# An arginine and its neighbors: an antibody on an archaeal RNase P protein

The residue to learn first on this target, ribonuclease P protein component 2 from Acidilobus, is a loop arginine that sits beside an acidic glutamate. Together they offer a binder both charges side by side, with a mostly nonpolar helical surface close by.

All structures and outcomes described here are computed, not measured: each gain or loss in binding is a computational model's prediction, and nothing here was observed in an experiment. H: and L: mark the antibody's heavy and light chains, each numbered sequentially; residues without a prefix belong to the target. Each mutant is built on the parent, meaning the best design so far.

Target: MITKPSGRPERKARVRRRYIVFEVLTAAELKEDSVRRALESKFQEIFGSESLVLSSFKVIHYDSRLHRGIVRVKSKYTDYAMAVMGLVREIDGVGLLMYPIATSGTVRRAMRKLQKS

Starting antibody: VH: QVQLVQSGAEVKKPGASVKVSCKASGYTLTVYYMNWVRQAPGQGLEWMGLILTIPGITNYAQKLQGRVTMTTDTSTSTAYMELRSLRSDDTAVYYCARFLYAGGLDYWGQGTLVTVSS VL: DIQMTQSPSSLSASVGDRVTITCKASQNVNIFLGWYQQKPGKAPKRLIYSYNRLQSGVPSRFSGSGSGTEFTLTISNLQPEDFATYYCQQDRGNSWTFGQGTKLEIK

Computed backbone of the complex, before any changes:
């Protein structure tokens, strides 16, 4: 914590982000664009376009072979990302389950956690 | 450790209401469906409804529409189920149960017996 | 509402047996079918989710199969602790309905 010389409360200067590693349980090999569209469209459907922008919610990576991906979101919207993840249960008629397996504060750690078995 | 701890048994008269609580610990209540399921003596499981605090979804079994309300209090991590206009055939054990991403109801409360008798 | 019909309503079996319980949905429920075990005086316990995925800590003698409208729970090498009532539940529709239950009794 850093206190300014004037004694005024320090304004938070930096937006903190969370990277959620998720896994998809499904028989189908899904393409990244399909996963991204499903998650981002669901977020917009439920919380609206303004919240999608304000939250910085985005699927930044998806590995079709591992059935794993990474969602970026501002830290205060982590619960919103979790809710949307639970609401996507079918993509292109294919039933699936999508759940978080790890979180991190950096993309690098998220990518490492995505690769772990 | 995920835990769901329910309020104690209740005895009610016909026409009264009951409000059963379910305190959740070990996870973030607001982003997972909380379900309510009841079981009359000697009978099977009956799904009553669910609530998802974020984004504010409730769905109730059709036969209970108008008589049931499900809510949460995020400050105490507690879910509530209120059943109004009680009848003798509402006598049952009432369960809360969490739905998680893996599908289905993975953790259940211990159950709350509600007895409706004159 | 999607109706879930279990068969049989009850069955008797011996330790070591292989038993099969069937659940039929009135509409396609995709993969969204779970199996639960309940012993007297206890809350139900999830065994199977997403029709064929085994809950962690559940013995591998339990398995789920099926698709769409017809699903099967199989218990191989039946053990004394498996005598209980079993329920299927779908969670695709607007109401997440249970089957009526199957009581598995010791012969």
């Amino acid at each position: 914590m850093i206190t300014k010389p004037s004694g005024r409360p320090e304004r938070k200067a930096r937006v903190r982000r969370r990277y959620i590693v998720f896994e998809v349980l499904t028989a189908a090999e899904l393409k990244e664009d399909s996963v991204r569209r499903a998650l981002e469209s669901k977020f917009q459907e439920i919380f609206g376009s303004e919240s999608l922008v304000l939250s910085s919610f985005k699927v930044i990576h998806y590995d079709s072979r591992l059935h794993r991906g990474i969602v970026r979101v501002k830290s205060k919207y982590t619960d919103y990302a979790m809710a949307v993840m639970g609401l996507v249960r079918e993509i292109d008629g294919v039933g699936l389950l999508m759940y978080p397996i790890a979180t991190s504060g950096t993309v690098r750690r998220a990518m490492r956690k995505l690769q772990k078995s | 450790q995920v835990q769901l701890v329910q309020s104690g048994a209740e005895v009610k008269k016909p026409g009264a209401s009951v409000k059963v609580s379910c305190k959740a610990s070990g996870y973030t209540l607001t982003v997972y469906y909380m379900n309510w399921v009841r079981q009359a003596p000697g009978q099977g499981l009956e799904w009553m409804g669910l609530i998802l605090t974020i984004p504010g979804i409730t769905n109730y079994a059709q036969k209970l529409q108008g008589r049931v309300t499900m809510t949460t209090d995020t400050s105490t991590s507690t879910a509530y189920m209120e059943l109004r206009s009680l009848r003798s055939d509402d006598t049952a054990v009432y369960y809360c149960a969490r739905f998680l991403y893996a599908g289905g109801l993975d953790y259940w409360g211990q159950g709350t017996l509600v007895t409706v008798s004159s | 509402d999607i109706q879930m019909t279990q068969s049989p309503s009850s069955l008797s079996a011996s330790v070591g047996d292989r038993v099969t319980i069937t659940c039929k949905a009135s509409q396609n429920v995709n993969i969204f079918l779970g199996w639960y075990q309940q012993k007297p005086g206890k809350a139900p316990k999830r065994l199977i989710y997403s029709y064929n995925r085994l809950q962690s800590g559940v013995p591998s003698r339990f398995s789920g199969s099926g698709s769409g409208t017809e699903f099967t729970l199989t218990i191989s090498n039946l053990q004394p602790e498996d005598f209980a009532t079993y329920y299927c539940q779908q969670d695709r529709g607007n109401s997440w309905t249970f089957g009526q239950g199957t009581k598995l009794e010791i012969k």

The arginine is R89 and the glutamate E90. The starting antibody answers them with opposite charges: L:D91 forms a salt bridge and a backbone hydrogen bond with R89, and L:R92 forms a salt bridge with E90. L:F32 packs across both residues and G95, while H:V31, H:I54 and H:P55 cover the nearby helices.

## The heavy third loop and the R89 contact

The first mutant combines H:Y101I + L:D91Y, one substitution in each chain's third loop. It is expected to hurt binding, so the starting design remains the parent. H:Y101 packs on M82, G86, Y99 and P100 and hydrogen-bonds to the backbone of M82; isoleucine keeps only the M82 packing. L:Y91 retains the backbone hydrogen bond to R89 but loses the salt bridge, probably because tyrosine lacks aspartate's negative charge. The two effects cannot be separated.

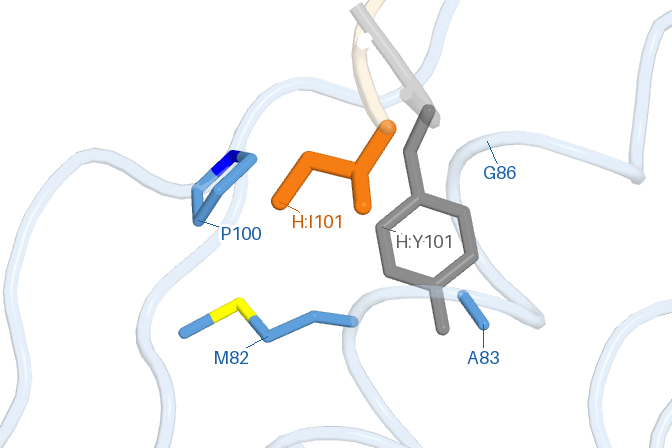
Close-up of H:Y101I near M82, A83, G86 and P100, with the old side chain gray, the new one orange and the target's residues blue; the old binder is laid onto the new pose. Throughout, dashed lines are the polar contacts of just the one model drawn; a bond that most other predictions lack is treated as absent in the text.

## The light first loop, from R89 to L96

L:N30S + L:F32N changes two nearby residues in the light chain's first loop. A large loss is predicted, and the parent stands. In the parent, L:N30 hydrogen-bonds to the backbone of G93 and L:F32 packs on R89, E90 and G95. The mutant's placement is too uncertain to read new contacts, but the smaller, polar asparagine at 32 probably packs less well than phenylalanine.

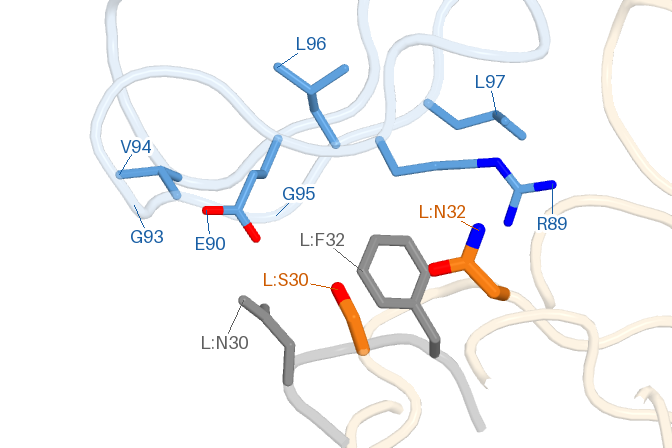
Close-up of L:N30S and L:F32N, with target residues R89, E90, G93, V94, G95, L96 and L97.

Next comes L:I31A + L:F32W, in the same loop. This too is expected to hurt badly, leaving the parent unchanged. L:I31 packs on G95 and L96, next to the L:F32 contacts, and neither replacement has a reliably modelled position. Tryptophan stays aromatic, so its extra bulk may be the difficulty, though the shortened side chain at 31 could matter just as much.

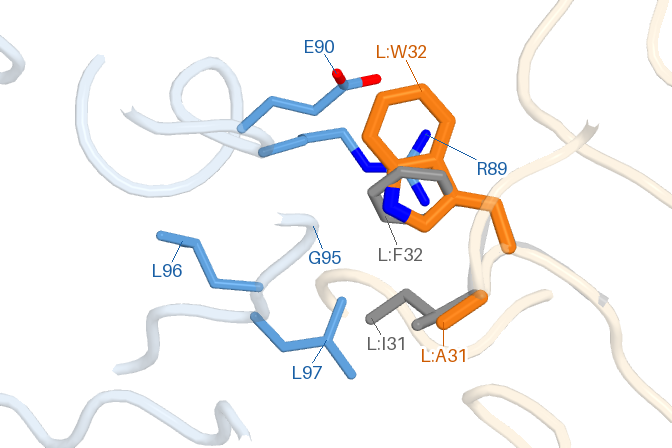
Close-up of L:I31A and L:F32W laid onto the earlier pose, with R89, E90, G95, L96 and L97.

## Where the two third loops meet

H:A102G + L:W96F alters both third loops. The prediction is a gain, and this mutant becomes the parent. H:A102 only grazes L97, whereas H:G102 makes a backbone hydrogen bond to R89, which may contribute. L:W96 lies at the edge of R89, and L:F96 has no lasting target contact, so the contacts give no clear account of that substitution's share.

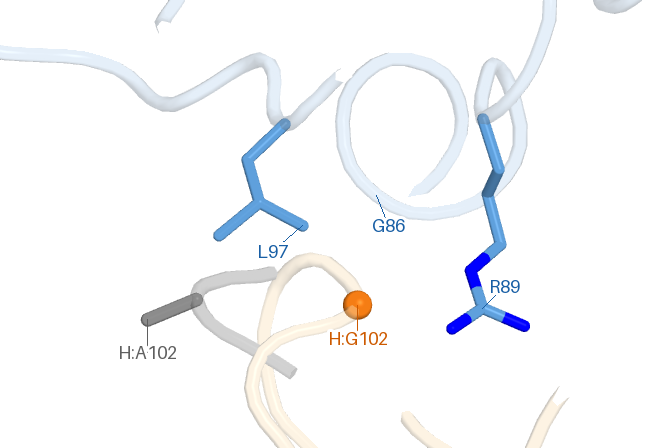
Close-up of H:A102G near G86, R89 and L97, with the old binder laid onto the new pose.

## The light first loop and the heavy second loop

L:N30Y + L:F32D returns to the light first loop. Binding is predicted to fall sharply, and the parent is kept. L:N30 now hydrogen-bonds to the backbones of both G93 and G95, and L:F32 still packs on R89, E90 and G95. No dependable arrangement emerges for the mutant. Aspartate could in principle attract R89, but it lacks phenylalanine's aromatic surface, and the bulkier tyrosine at 30 may contribute as well.

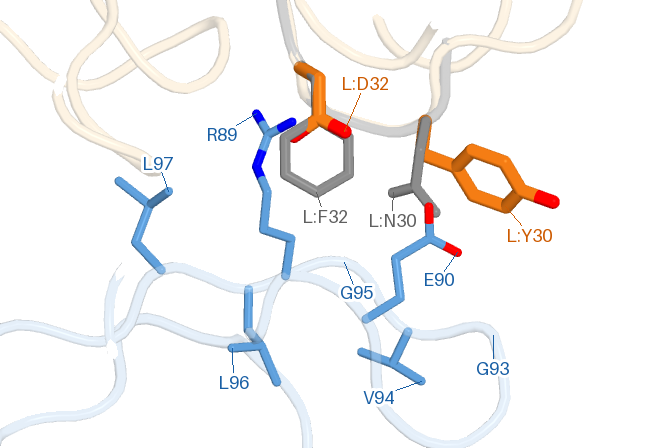
Close-up of L:N30Y and L:F32D laid onto the earlier pose, with R89, E90, G93, V94, G95, L96 and L97.

H:I54K + L:F32L pairs the heavy second loop with the light first loop. Another large predicted loss follows, with no change of parent. H:I54 packs on F47 and Y80, a mostly greasy setting where lysine's charge is a likely liability. L:F32L keeps a hydrophobic side chain but gives up the aromatic ring. With the pose unresolved, neither substitution can be singled out.

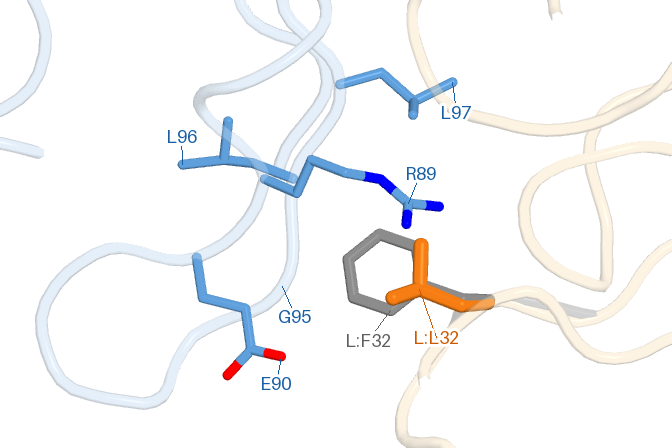
Close-up of L:F32L laid onto the earlier pose, with R89, E90, G95, L96 and L97.

H:I54P + H:P55Q + H:Y101R + L:Y49R spreads four substitutions over the site. It is expected to hurt severely, and the parent holds. The replaced residues pack on F47 and Y80 (H:I54), I46 (H:P55), M82, G86, Y99 and P100 (H:Y101), and L97 (L:Y49). None of the replacements can be placed with confidence. Two added arginines facing largely nonpolar surface are a plausible cause, but not an isolated one.

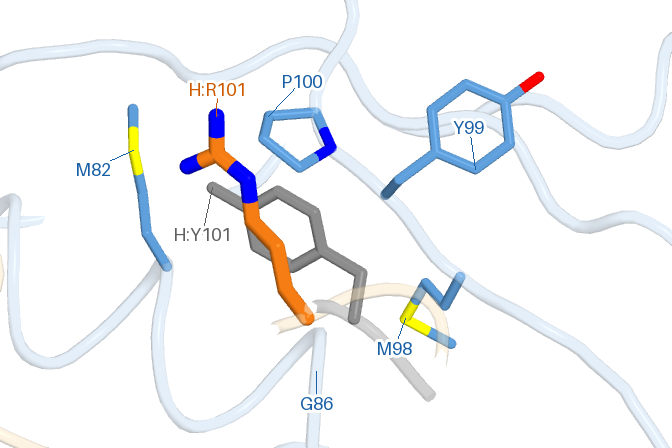
Close-up of H:Y101R near M82, G86, M98, Y99 and P100.

## The heavy third loop against Y99 and P100

H:G102L + H:G103H fills two glycine positions in the heavy third loop. The model forecasts a large loss, so the parent carries on. H:G102 supplies the backbone hydrogen bond to R89, and H:G103 sits lightly against L97. The mutant's contacts cannot be trusted, but two much bulkier side chains may crowd this part of the interface.

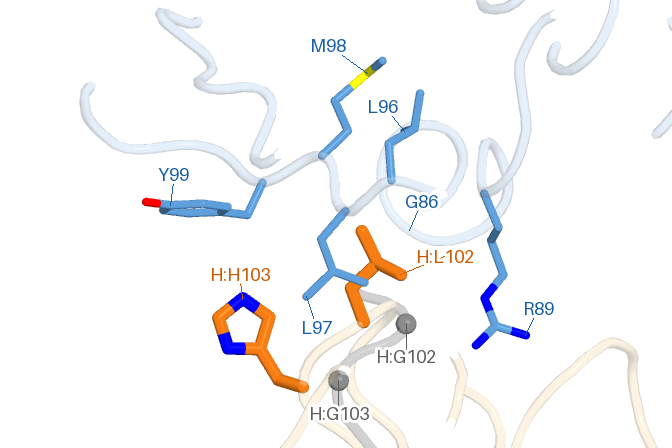
Close-up of H:G102L and H:G103H laid onto the earlier pose, with G86, R89, L96, L97, M98 and Y99.

H:Y101F + L:N30A trims one side chain in each chain. Binding is expected to drop heavily, and the parent is retained. H:Y101 packs on M82, G86, Y99 and P100, while L:N30 hydrogen-bonds to the backbones of G93 and G95. Alanine cannot make asparagine's side-chain hydrogen bonds, a likely part of the loss, but the unsettled pose leaves the share of H:Y101F open.

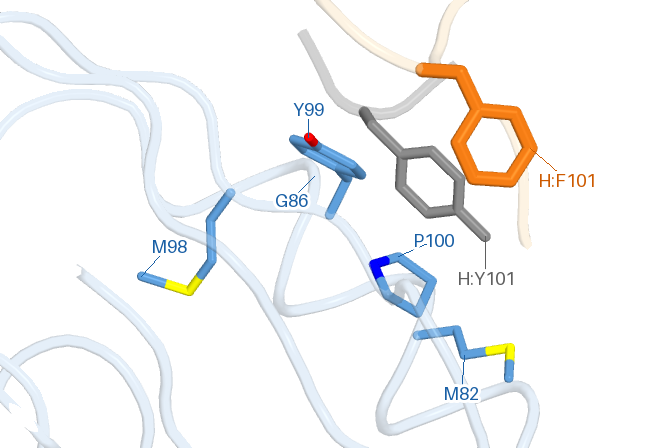
Close-up of H:Y101F laid onto the earlier pose, with M82, G86, M98, Y99 and P100.

## The heavy second and third loops on the helices

H:P55L + H:Y101W places larger side chains in two heavy loops. A gain is predicted, and this mutant takes over as parent. H:P55 touches I46, while H:L55 packs on F47, A83 and L87, probably helped by its greater hydrophobic reach. H:W101 keeps M82, Y99 and P100 but not G86. Nearby, H:I54 trades F47 for D79. The credit cannot be divided.

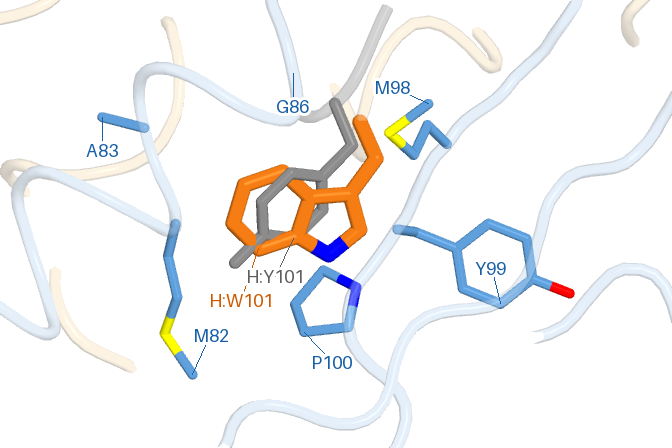
Close-up of H:Y101W near M82, A83, G86, M98, Y99 and P100.

H:M34D + H:L52Y + H:L55P + H:G104A touches all three heavy loops and restores the original proline at 55. It is expected to help, and becomes the new parent. H:Y52 packs on L87, which H:L52 only skims, perhaps because tyrosine is larger. H:P55 returns to I46, giving up F47, A83 and L87. H:I54 now packs on F47, D79 and A83, and H:T30 gains a hydrogen bond to D79. H:D34 makes no steady target contact and H:A104 just reaches L97, so their roles stay unclear.

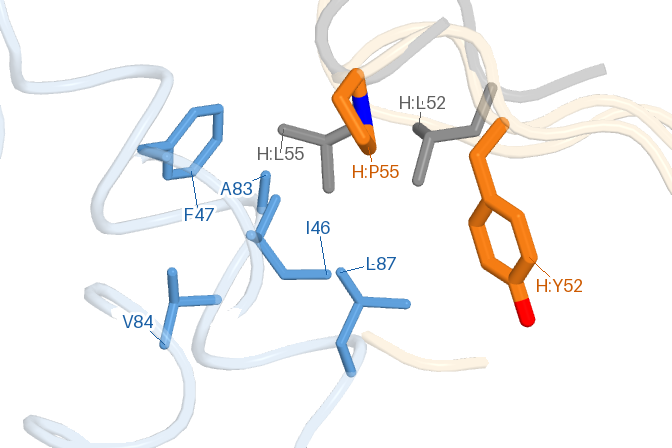
Close-up of H:L52Y and H:L55P near I46, F47, A83, V84 and L87.

## The light loops near R89 and the heavy second loop

H:I54N + L:F32I again pairs the heavy second loop with the light first loop. The predicted loss is large, and the parent stays. H:I54 packs on F47, D79 and A83, and L:F32 on R89, E90 and G95. Asparagine's polarity probably suits the F47 side poorly, and isoleucine has no aromatic ring, but no trustworthy pose shows which matters more.

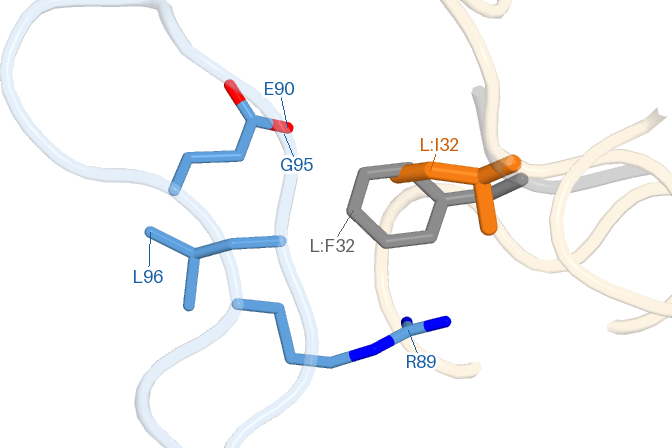
Close-up of L:F32I laid onto the earlier pose, with R89, E90, G95 and L96.

L:F32I + L:S50T keeps both substitutions in the light chain. It is expected to hurt greatly, so the parent remains, but here the contacts can be read. L:I32 packs on R89 alone, losing E90 and G95, consistent with its lack of an aromatic ring. L:N30 loses its hydrogen bonds to G93 and G95, packing on G95 instead. L:T50 gains packing on L97 as L:Y49 loses it. New hydrogen bonds from H:Y33 and H:Y52 to R89 do not rescue the prediction.

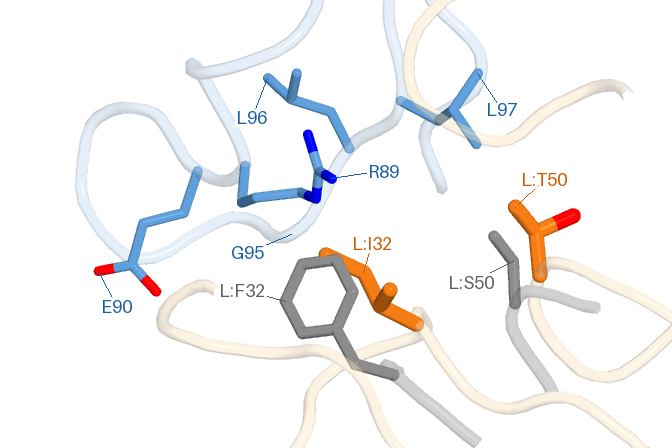
Close-up of L:F32I and L:S50T, with R89, E90, G95, L96 and L97.

H:I54T + H:I57F + L:Y49F + L:S50D works on both second loops and the light framework residue beside them. Another steep loss is predicted, with the parent untouched. L:D50 forms a salt bridge with R89, yet L:D91 loses its backbone hydrogen bond there. H:T54, smaller and more polar than isoleucine, swaps F47, D79 and A83 for Y80. H:V31 loses M82, H:P55 loses I46, and L:F49 only brushes L97. H:F57 finds no steady contact. The new charge pair evidently does not offset the rest.

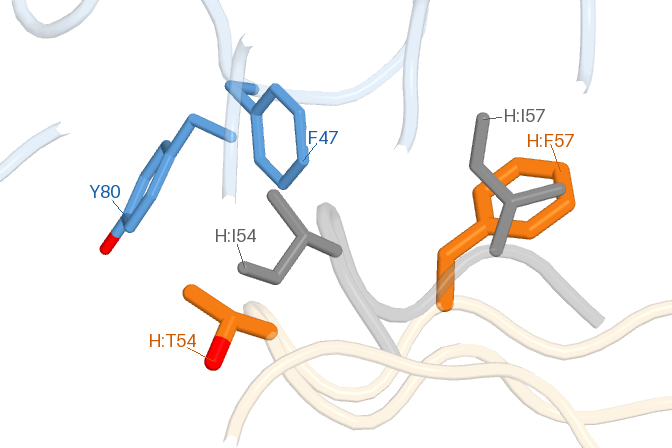
Close-up of H:I54T and H:I57F near F47 and Y80, with the old binder laid onto the new pose.

## The heavy third loop beside Y99

H:W101Y + H:G102A restores the starting residues at both positions. Predicted binding is essentially unchanged, and the parent is kept. H:W101 packs on Y99 and P100; H:Y101 keeps Y99. H:A102, like H:G102, makes only light contacts, around G86 and L97. Both side chains at 101 are aromatic, which may be why so little changes.

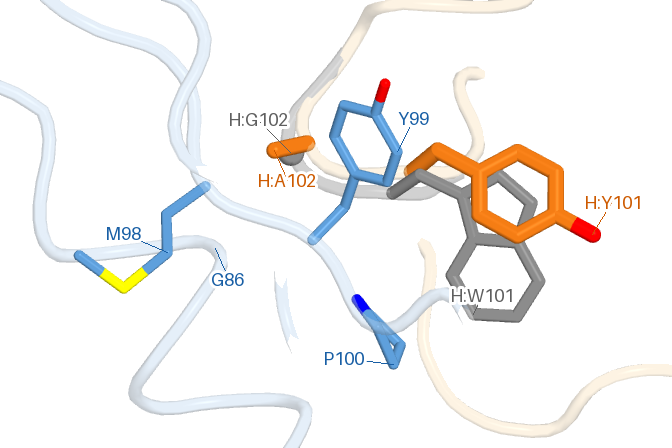
Close-up of H:W101Y and H:G102A near G86, M98, Y99 and P100.

The best design overall is therefore the H:M34D + H:L52Y + H:L55P + H:G104A mutant, with the earlier H:Y101W, H:A102G and L:W96F retained. Its predicted improvement over the starting antibody is large.

Final antibody: VH: QVQLVQSGAEVKKPGASVKVSCKASGYTLTVYYDNWVRQAPGQGLEWMGLIYTIPGITNYAQKLQGRVTMTTDTSTSTAYMELRSLRSDDTAVYYCARFLWGGALDYWGQGTLVTVSS VL: DIQMTQSPSSLSASVGDRVTITCKASQNVNIFLGWYQQKPGKAPKRLIYSYNRLQSGVPSRFSGSGSGTEFTLTISNLQPEDFATYYCQQDRGNSFTFGQGTKLEIK

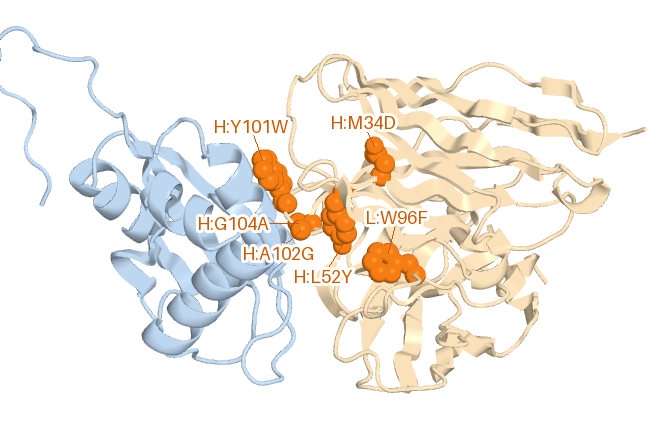
The whole final complex, with the target pale blue, the binder pale orange and the side chains that differ from the start shown as orange spheres.

## What this target wants from a binder

At R89 and E90, the predictions favor opposite charges, with L:D91 and L:R92 in place. Only L:D91 is tested, once and in company, and adding a second acid at L:50 does not help in its combination. Phenylalanine is the favored residue at L:32: asparagine, tryptophan, aspartate, leucine and isoleucine all appear in heavily losing mutants, though never alone. Asparagine at L:30 is likewise favored for its hydrogen bonds to the G93 and G95 backbones, with the same caveat.

On the helices, the predictions favor isoleucine at H:54, against F47, D79 and A83. Lysine, proline, asparagine and threonine all accompany large losses, so polar or charged replacements look risky. H:55 accepts proline or leucine in improving combinations, and tyrosine at H:52 is a reasonable choice against L87.

Near Y99 and P100, H:101 favors tyrosine or tryptophan, with little to choose between them; isoleucine, arginine and phenylalanine appear only in losing combinations. H:102 favors glycine or alanine; leucine there, tested with a histidine next door, accompanies a large loss. The main things to avoid, as far as these combined edits can show, are bulk at H:102 and H:103, charge against the nonpolar helix surface, and changes that cost the light chain its hold from R89 to G95.